A binder for this site on azurin, a bacterial copper protein, faces a mixed chemical problem. Nonpolar side chains and exposed loop backbone lie among charges of both signs, so the binder must cover greasy surface while leaving nearby polar groups with partners or with water.

The target sequence is MFLAITKSASAQGSIQKVIIKSNDGMRFDLDEIKVQSGATIELTLVHTGKRTKEEMGHNFVLLQKEVEVRSFAMSVLDEKENGYIPESKEEIISFTKVIAGGESTTITFEAPPKGIYNFLCSVPGHFGLMKGKFIVE

The starting design, an 82-residue minibinder, is VVVVVLDNVDSRDVVDRLYAFFWSYFQQFYMRYVENIKRQSRRHHHHHHHHHEKIEAEIDAAEKRLIRRMRQLFLLLERIFQ

All structures here are computed, and every statement about binding rests on prediction rather than measurement.

The binder presents two helices. On the first, Tyr19, Ala20 and Trp23 cover the target's stretch from Pro124 to Leu129, Asp16 pairs with target Arg70 and Lys131, and Gln27, Tyr30 and Met31 meet target Glu54 and Glu55. On the second, Ile67, Arg71 and Phe74 lie against the region of target Met74 and Leu77, flanked by salt bridges from Glu63 to target Lys80 and from Glu78 to target Arg70. Each step changes the running best, initially this design, and is compared with it.

The first step, V15L + E78K, brings a large predicted loss. Binder Val15 only grazes target Arg70, while Glu78 forms a salt bridge with it. The variant cannot be placed on the target with confidence, so its contacts are unknown. Swapping an attraction to Arg70 for a like charge is a plausible cause, but the bulkier leucine may contribute. The starting design stays.

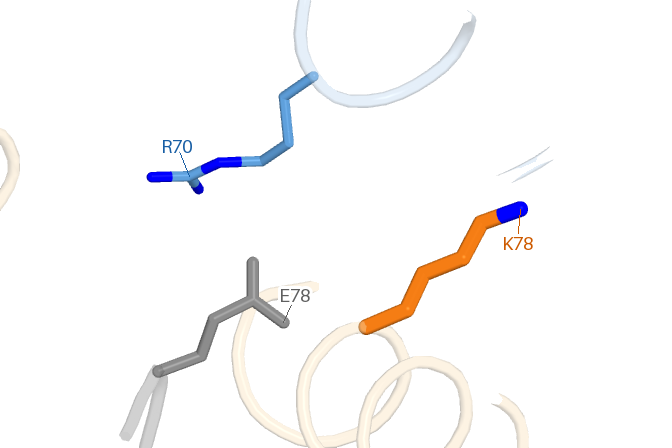
E78K beside target Arg70, with the variant laid onto the earlier pose, the old side chain gray, the new one orange and the target blue. Here and below, any dashes link polar atoms that lie close in one sampled model; a bond that most other predictions lack is treated as absent in the text.

With R12S, computed binding stays about level. Binder Arg12, on the first helix, rests against target Arg70 and makes a backbone hydrogen bond to it. Serine keeps that bond and adds another hydrogen bond in place of the packing. The long, charged side chain appears dispensable, though the change is not kept.

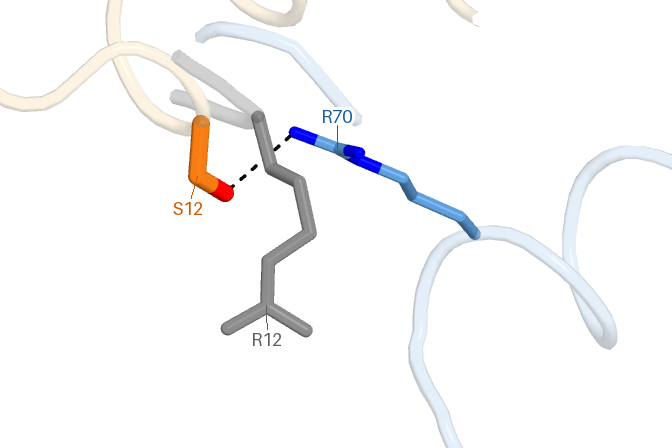
R12S with target Arg70.

M31L + K38R is predicted to boost binding. Leu31 lies against target Glu54 and Glu55 just as methionine does. Further along the first helix, Lys38 has no lasting contact, whereas Arg38 forms a salt bridge with target Glu54. Arginine's broad guanidinium group suits a carboxylate, which may explain the gain, but this step cannot divide the credit. The gain comes even though binder Tyr30 loses its hydrogen bond to target Glu54, Gln27 its bond to the Glu55 backbone, and Ala20 its contact with Gly128. Both changes enter the running best.

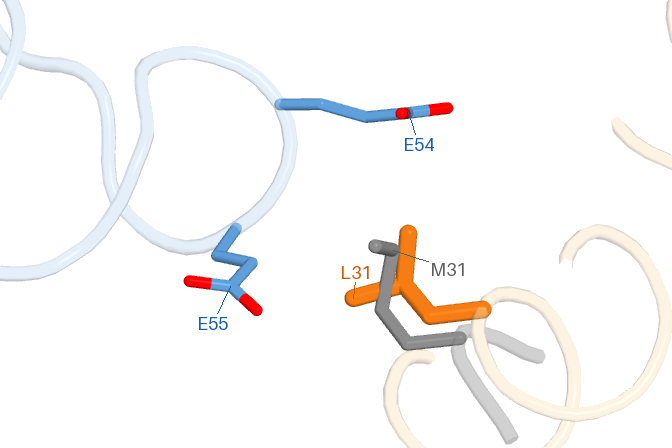
M31L with target Glu54 and Glu55.

Computed binding goes down sharply with R12A + R71V, and the pair is dropped. In the running best, binder Arg71 lies along target Leu77 and pairs with target Asp78, using both its hydrocarbon stem and its charged tip. Valine has neither the reach nor the charge. Since position 12 tolerates serine, suspicion falls on R71V, but alanine lacks serine's hydroxyl, and no reliable model of this complex is available to settle the matter.

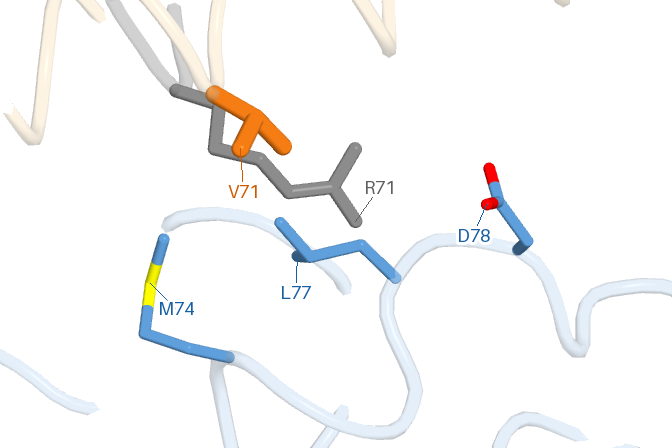
R71V near target Met74, Leu77 and Asp78, with the variant laid onto the earlier pose.

E63Q leaves predicted binding essentially unchanged. Binder Glu63 both touches target Lys80 and pairs with its charge. Glutamine, similar in shape but neutral, retains the touch and gives up the salt bridge for a hydrogen bond to target Tyr84. Either the exchange is even or neither interaction counts for much. Glu63 stays.

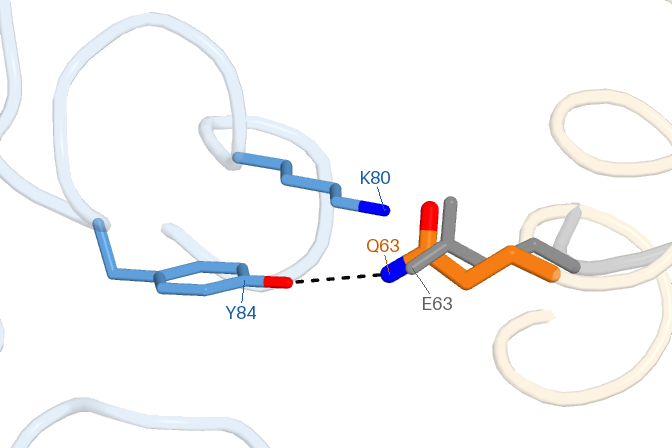
E63Q with target Lys80 and Tyr84.

D16R + Y30K is predicted to diminish binding severely and is discarded. Binder Asp16 bridges target Arg70 and Lys131 and leans on Phe127, while Tyr30 by now only brushes target Glu54. The variant's position on the target is uncertain. An arginine between two positive residues is the likelier problem, although the lysine's effect is not separated from it.

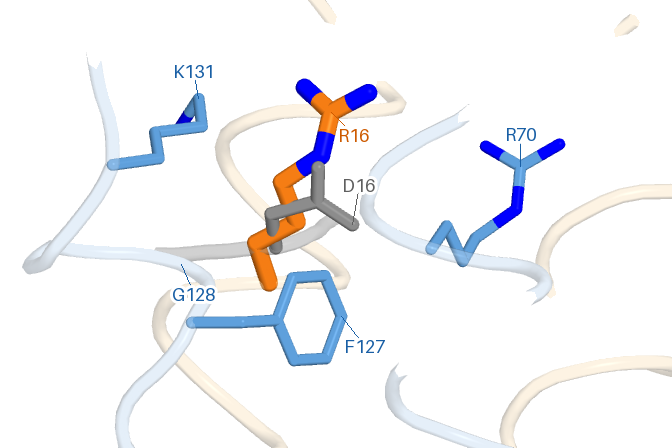
D16R among target Arg70, Phe127, Gly128 and Lys131.

The single change Q27A gives a large predicted loss. The amide of binder Gln27 hydrogen-bonds to the backbone of target Glu54, and alanine makes no sustained contact. New contacts elsewhere, from binder Asp13 to target Lys131 and from Ala20 to target Gly128, do not make up the difference. Position 27 seems to need a side chain long enough to reach this part of the target, and glutamine remains.

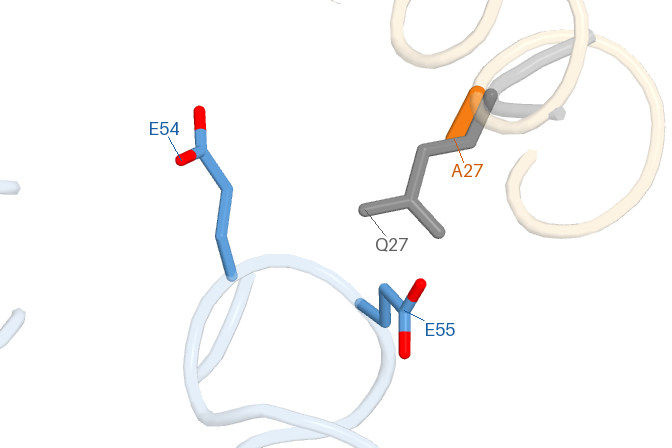
Q27A with target Glu54 and Glu55.

With R38T, computed binding goes down steeply. Threonine is short and uncharged, and binder position 38 loses its salt bridge to target Glu54 with nothing in return. This isolates the value of Arg38, which is retained, and supports the inference that K38R contributes to the earlier gain. It does not tell us whether M31L also helps.

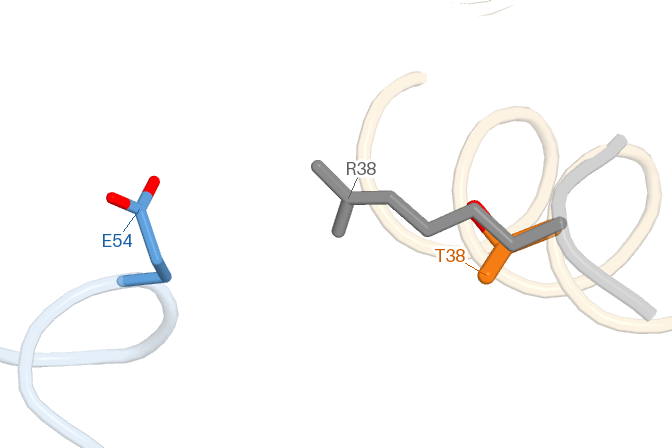
R38T with target Glu54.

Y19S + E63R produces a predicted loss. The ring of binder Tyr19 covers target Met74, Gly125 and Phe127, whereas serine scarcely reaches Phe127. Arg63 still lies against target Lys80, but now sets positive charge beside positive charge. Either change could be responsible, and added packing from binder Val15 to target Arg70 and from Arg71 to target Met74 does not rescue the pair. Neither change is kept.

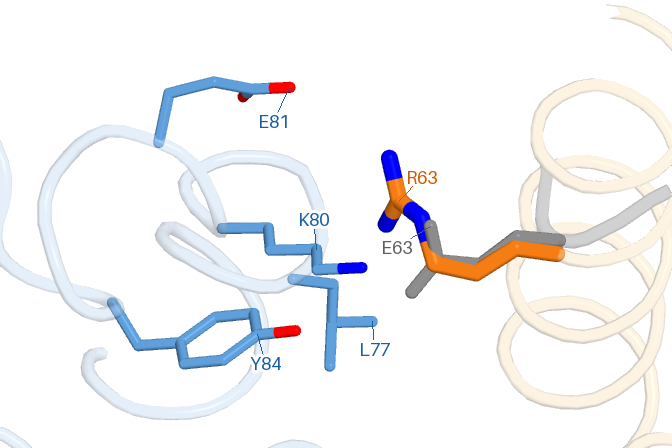
E63R near target Leu77, Lys80, Glu81 and Tyr84.

Y19S on its own is also predicted to diminish binding, and is set aside. Ser19 holds no regular contact with the target, and binder Phe74 loses touch with target Phe127 too. Serine here is thus enough to cause a loss, so the preceding step cannot be read as evidence against Arg63.

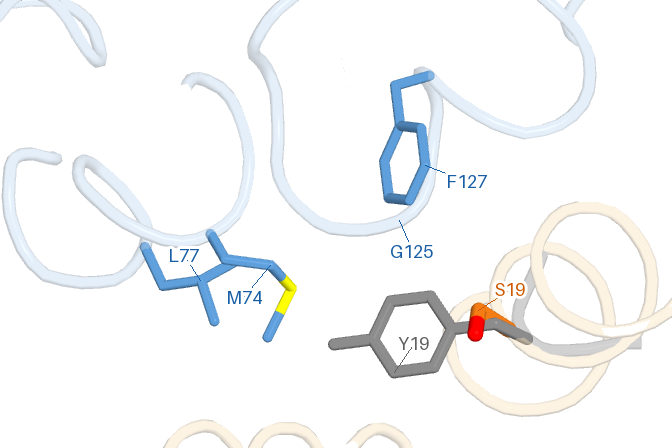
Y19S with target Met74, Leu77, Gly125 and Phe127.

D13E makes little difference to computed binding. Binder Asp13 is only just within reach of target Lys131, and glutamate, longer by a methylene, forms a salt bridge with it. Binder Val15 and Ala20 also settle against target Arg70 and Gly128, respectively. A new ion pair need not pay, perhaps because its partners must give up water to form it. The change is not adopted.

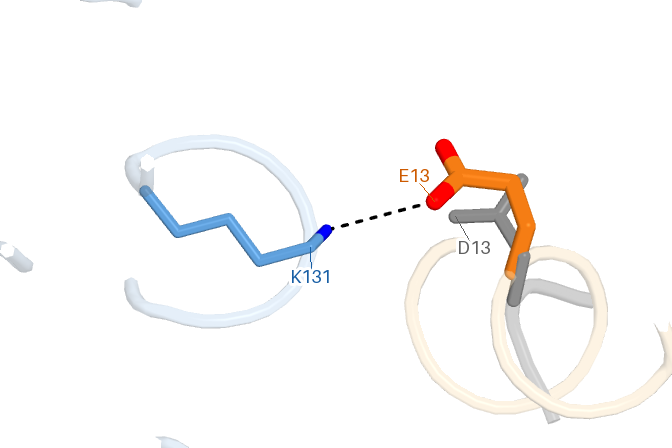
D13E with target Lys131.

For Y19G + W23Y, predicted binding holds roughly steady. Gly19 loses all the packing of the tyrosine ring. Tyr23 still covers target Pro124 and Gly125, but lacks tryptophan's hydrogen bond to the Pro124 backbone. Elsewhere, binder Asp13, Val15 and Ala20 gain contacts, Arg12 and Phe74 stop packing against target Arg70, and Gln27 loses its bond to target Glu54. These shifts do not explain why the pair is tolerated when Y19S is not. Tyr23 may compensate, or glycine may fit where serine does not; either way, a ring at 19 is not always required. The running best is unchanged.

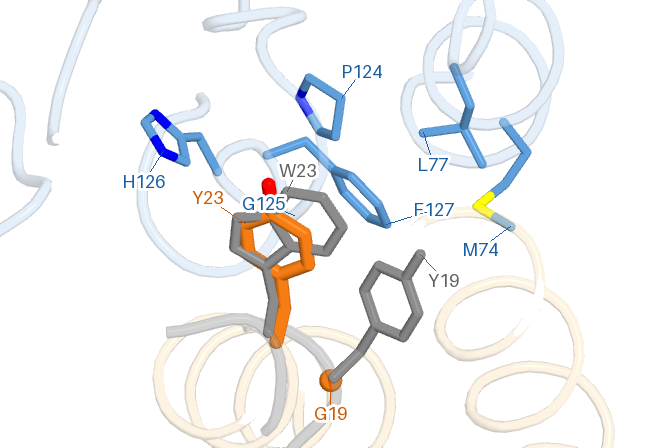
W23Y and Y19G with target Met74, Leu77, Pro124, Gly125, His126 and Phe127.

Computed binding goes up with F74M. On the second helix, the binder's new Met74 touches the same target residues as phenylalanine: Arg70, Phe127 and the target's own Met74. Around it, binder Val15 gains target Arg70, Ala20 regains Gly128, and Gln27 recovers its bond to the Glu55 backbone, while Arg12 stops packing against Arg70. A flexible nonpolar chain may fit this spot more easily than a rigid ring and let the helices seat better. F74M joins M31L and K38R in the running best.

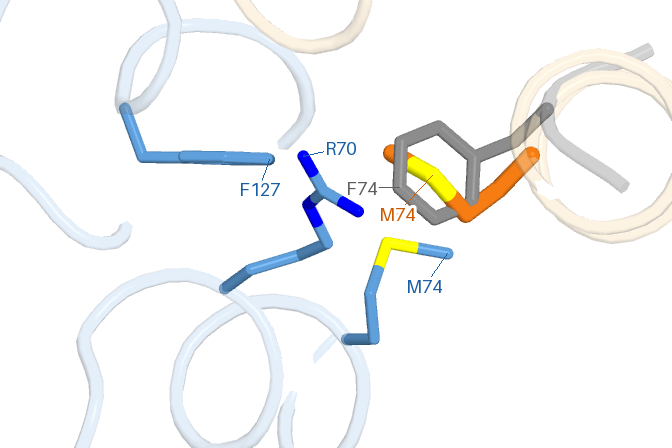
F74M with target Arg70, Met74 and Phe127.

Q27H has no appreciable effect on predicted binding and is not kept. Binder Gln27 now bonds to the backbone of both target Glu54 and Glu55. Histidine preserves the bond to Glu54 and rests against Glu55. Set beside the alanine result, this suggests that a polar side chain of sufficient size serves here, whether amide or ring.

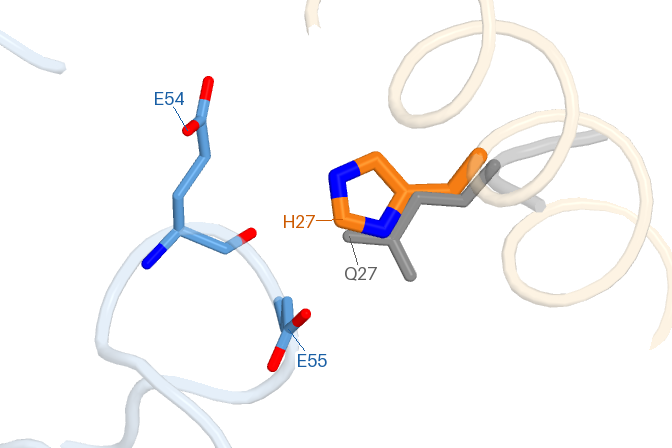
Q27H with target Glu54 and Glu55.

After H44R, computed binding is much as before. Position 44 lies on the binder's first helix beyond Arg38, and neither histidine nor arginine engages the target there. Added positive charge seems to achieve little without a partner, and His44 stays.

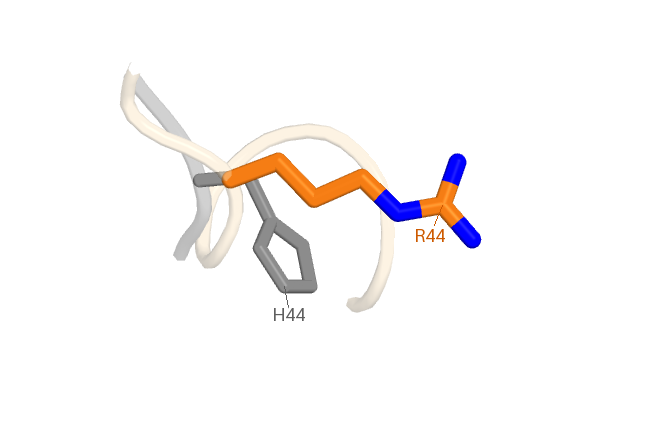
H44R, with no target residue near enough to draw.

Y30F is about neutral for predicted binding and is left out. Removing the hydroxyl ends binder position 30's faint contact with target Glu54. Binder Gln27 also loses its bonds to the backbone of target Glu54 and Glu55. As in the Y19G + W23Y step, such bonds can disappear without a penalty, so hydrogen bonding alone probably does not account for the cost of Q27A. The space the side chain fills may matter too.

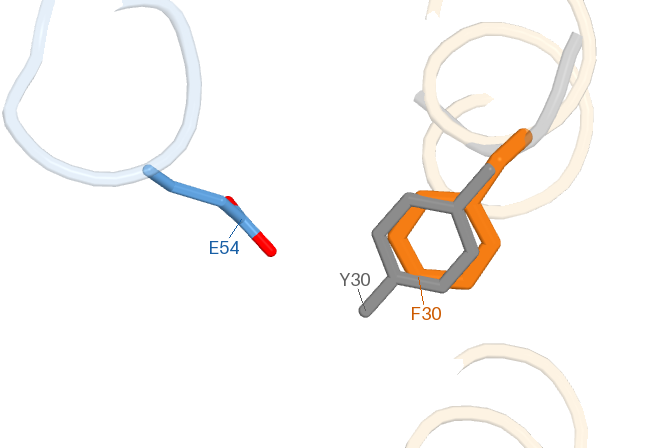
Y30F with target Glu54.

R12S + D60E yields neither a predicted gain nor a loss of note. Binder Ser12 again keeps the backbone hydrogen bond to target Arg70 and adds another. Position 60, on the second helix, stays clear of the target with either acid. Serine's tolerance thus carries over to this background, but the running best stands.

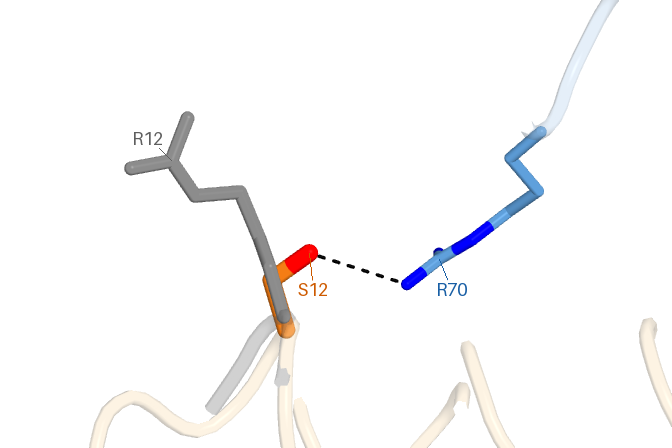
R12S with target Arg70.

M74Y is predicted to diminish binding. The binder's tyrosine still meets target Arg70 and Met74 but loses Phe127. Phenylalanine does reach Phe127, so an aromatic ring alone does not explain the missing contact. Both rings fare worse than methionine, consistent with a preference for flexibility, and tyrosine's hydroxyl may be an added burden in nonpolar surroundings. Methionine is retained.

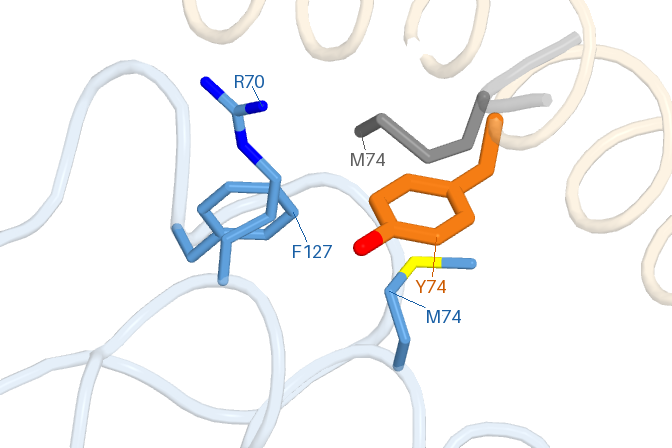
M74Y with target Arg70, Met74 and Phe127.

With L76E, computed binding barely moves. Although close in sequence to the binder's contacting residues on the second helix, position 76 has no persistent contact with the target as leucine or as glutamate. That probably explains why so different a side chain is tolerated. The change is not carried forward.

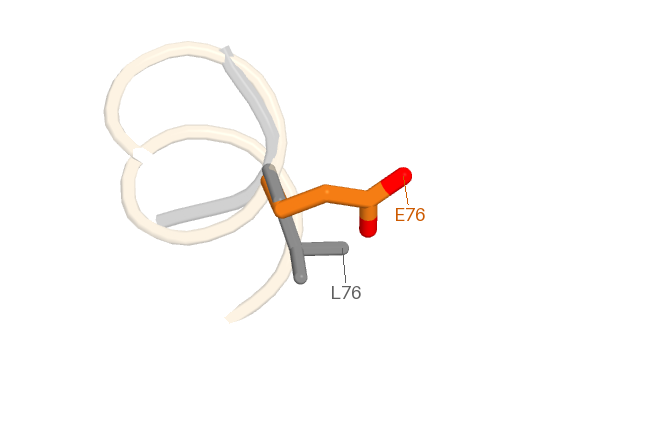
L76E, with no target residue close enough to appear.

The best design overall carries M31L + K38R + F74M. It shows a large predicted gain over the start, and its interface is modelled with confidence.

Its sequence is VVVVVLDNVDSRDVVDRLYAFFWSYFQQFYLRYVENIRRQSRRHHHHHHHHHEKIEAEIDAAEKRLIRRMRQLMLLLERIFQ

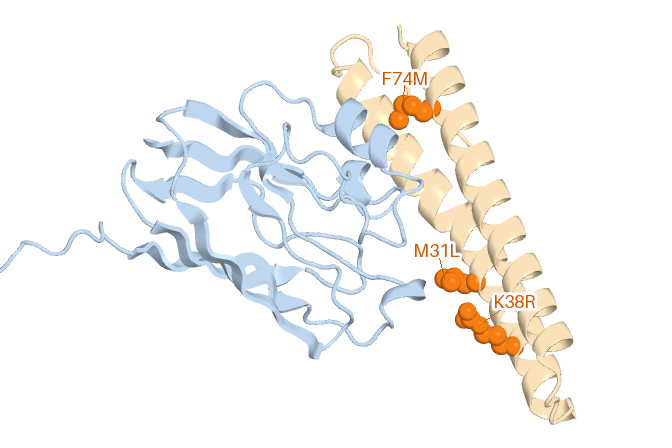
The whole final complex, with the target pale blue, the binder pale orange and the side chains that differ from the start as orange spheres.

What the predictions favor is a well-fitted nonpolar center with matched polar groups around it. At target Glu54 and Glu55, the binder does best with arginine at 38 and a sizeable polar residue, glutamine or histidine, at 27. Threonine at 38 and alanine at 27 each carry a large predicted cost. Leu31 lies alongside, with no separately established benefit.

Against target Met74 and Phe127, the predictions prefer a flexible methionine at binder position 74 to phenylalanine or tyrosine. Binder Tyr19, Ala20 and Trp23 cover the neighboring surface. Serine at 19 is best avoided, although glycine is tolerated together with tyrosine at 23.

The modelled interface also sets binder Asp16 and Glu78 against target Arg70, with Asp16 reaching Lys131, and binder Arg71 against target Leu77 and Asp78. The predictions favor preserving those acids and that long basic chain, with the caution that reversing or removing their charges is tested only alongside other changes. Binder positions 12, 13, 30, 44, 60, 63 and 76 accept at least some changes with little predicted effect, and an extra hydrogen bond or salt bridge at 12 or 13 brings no clear computed gain.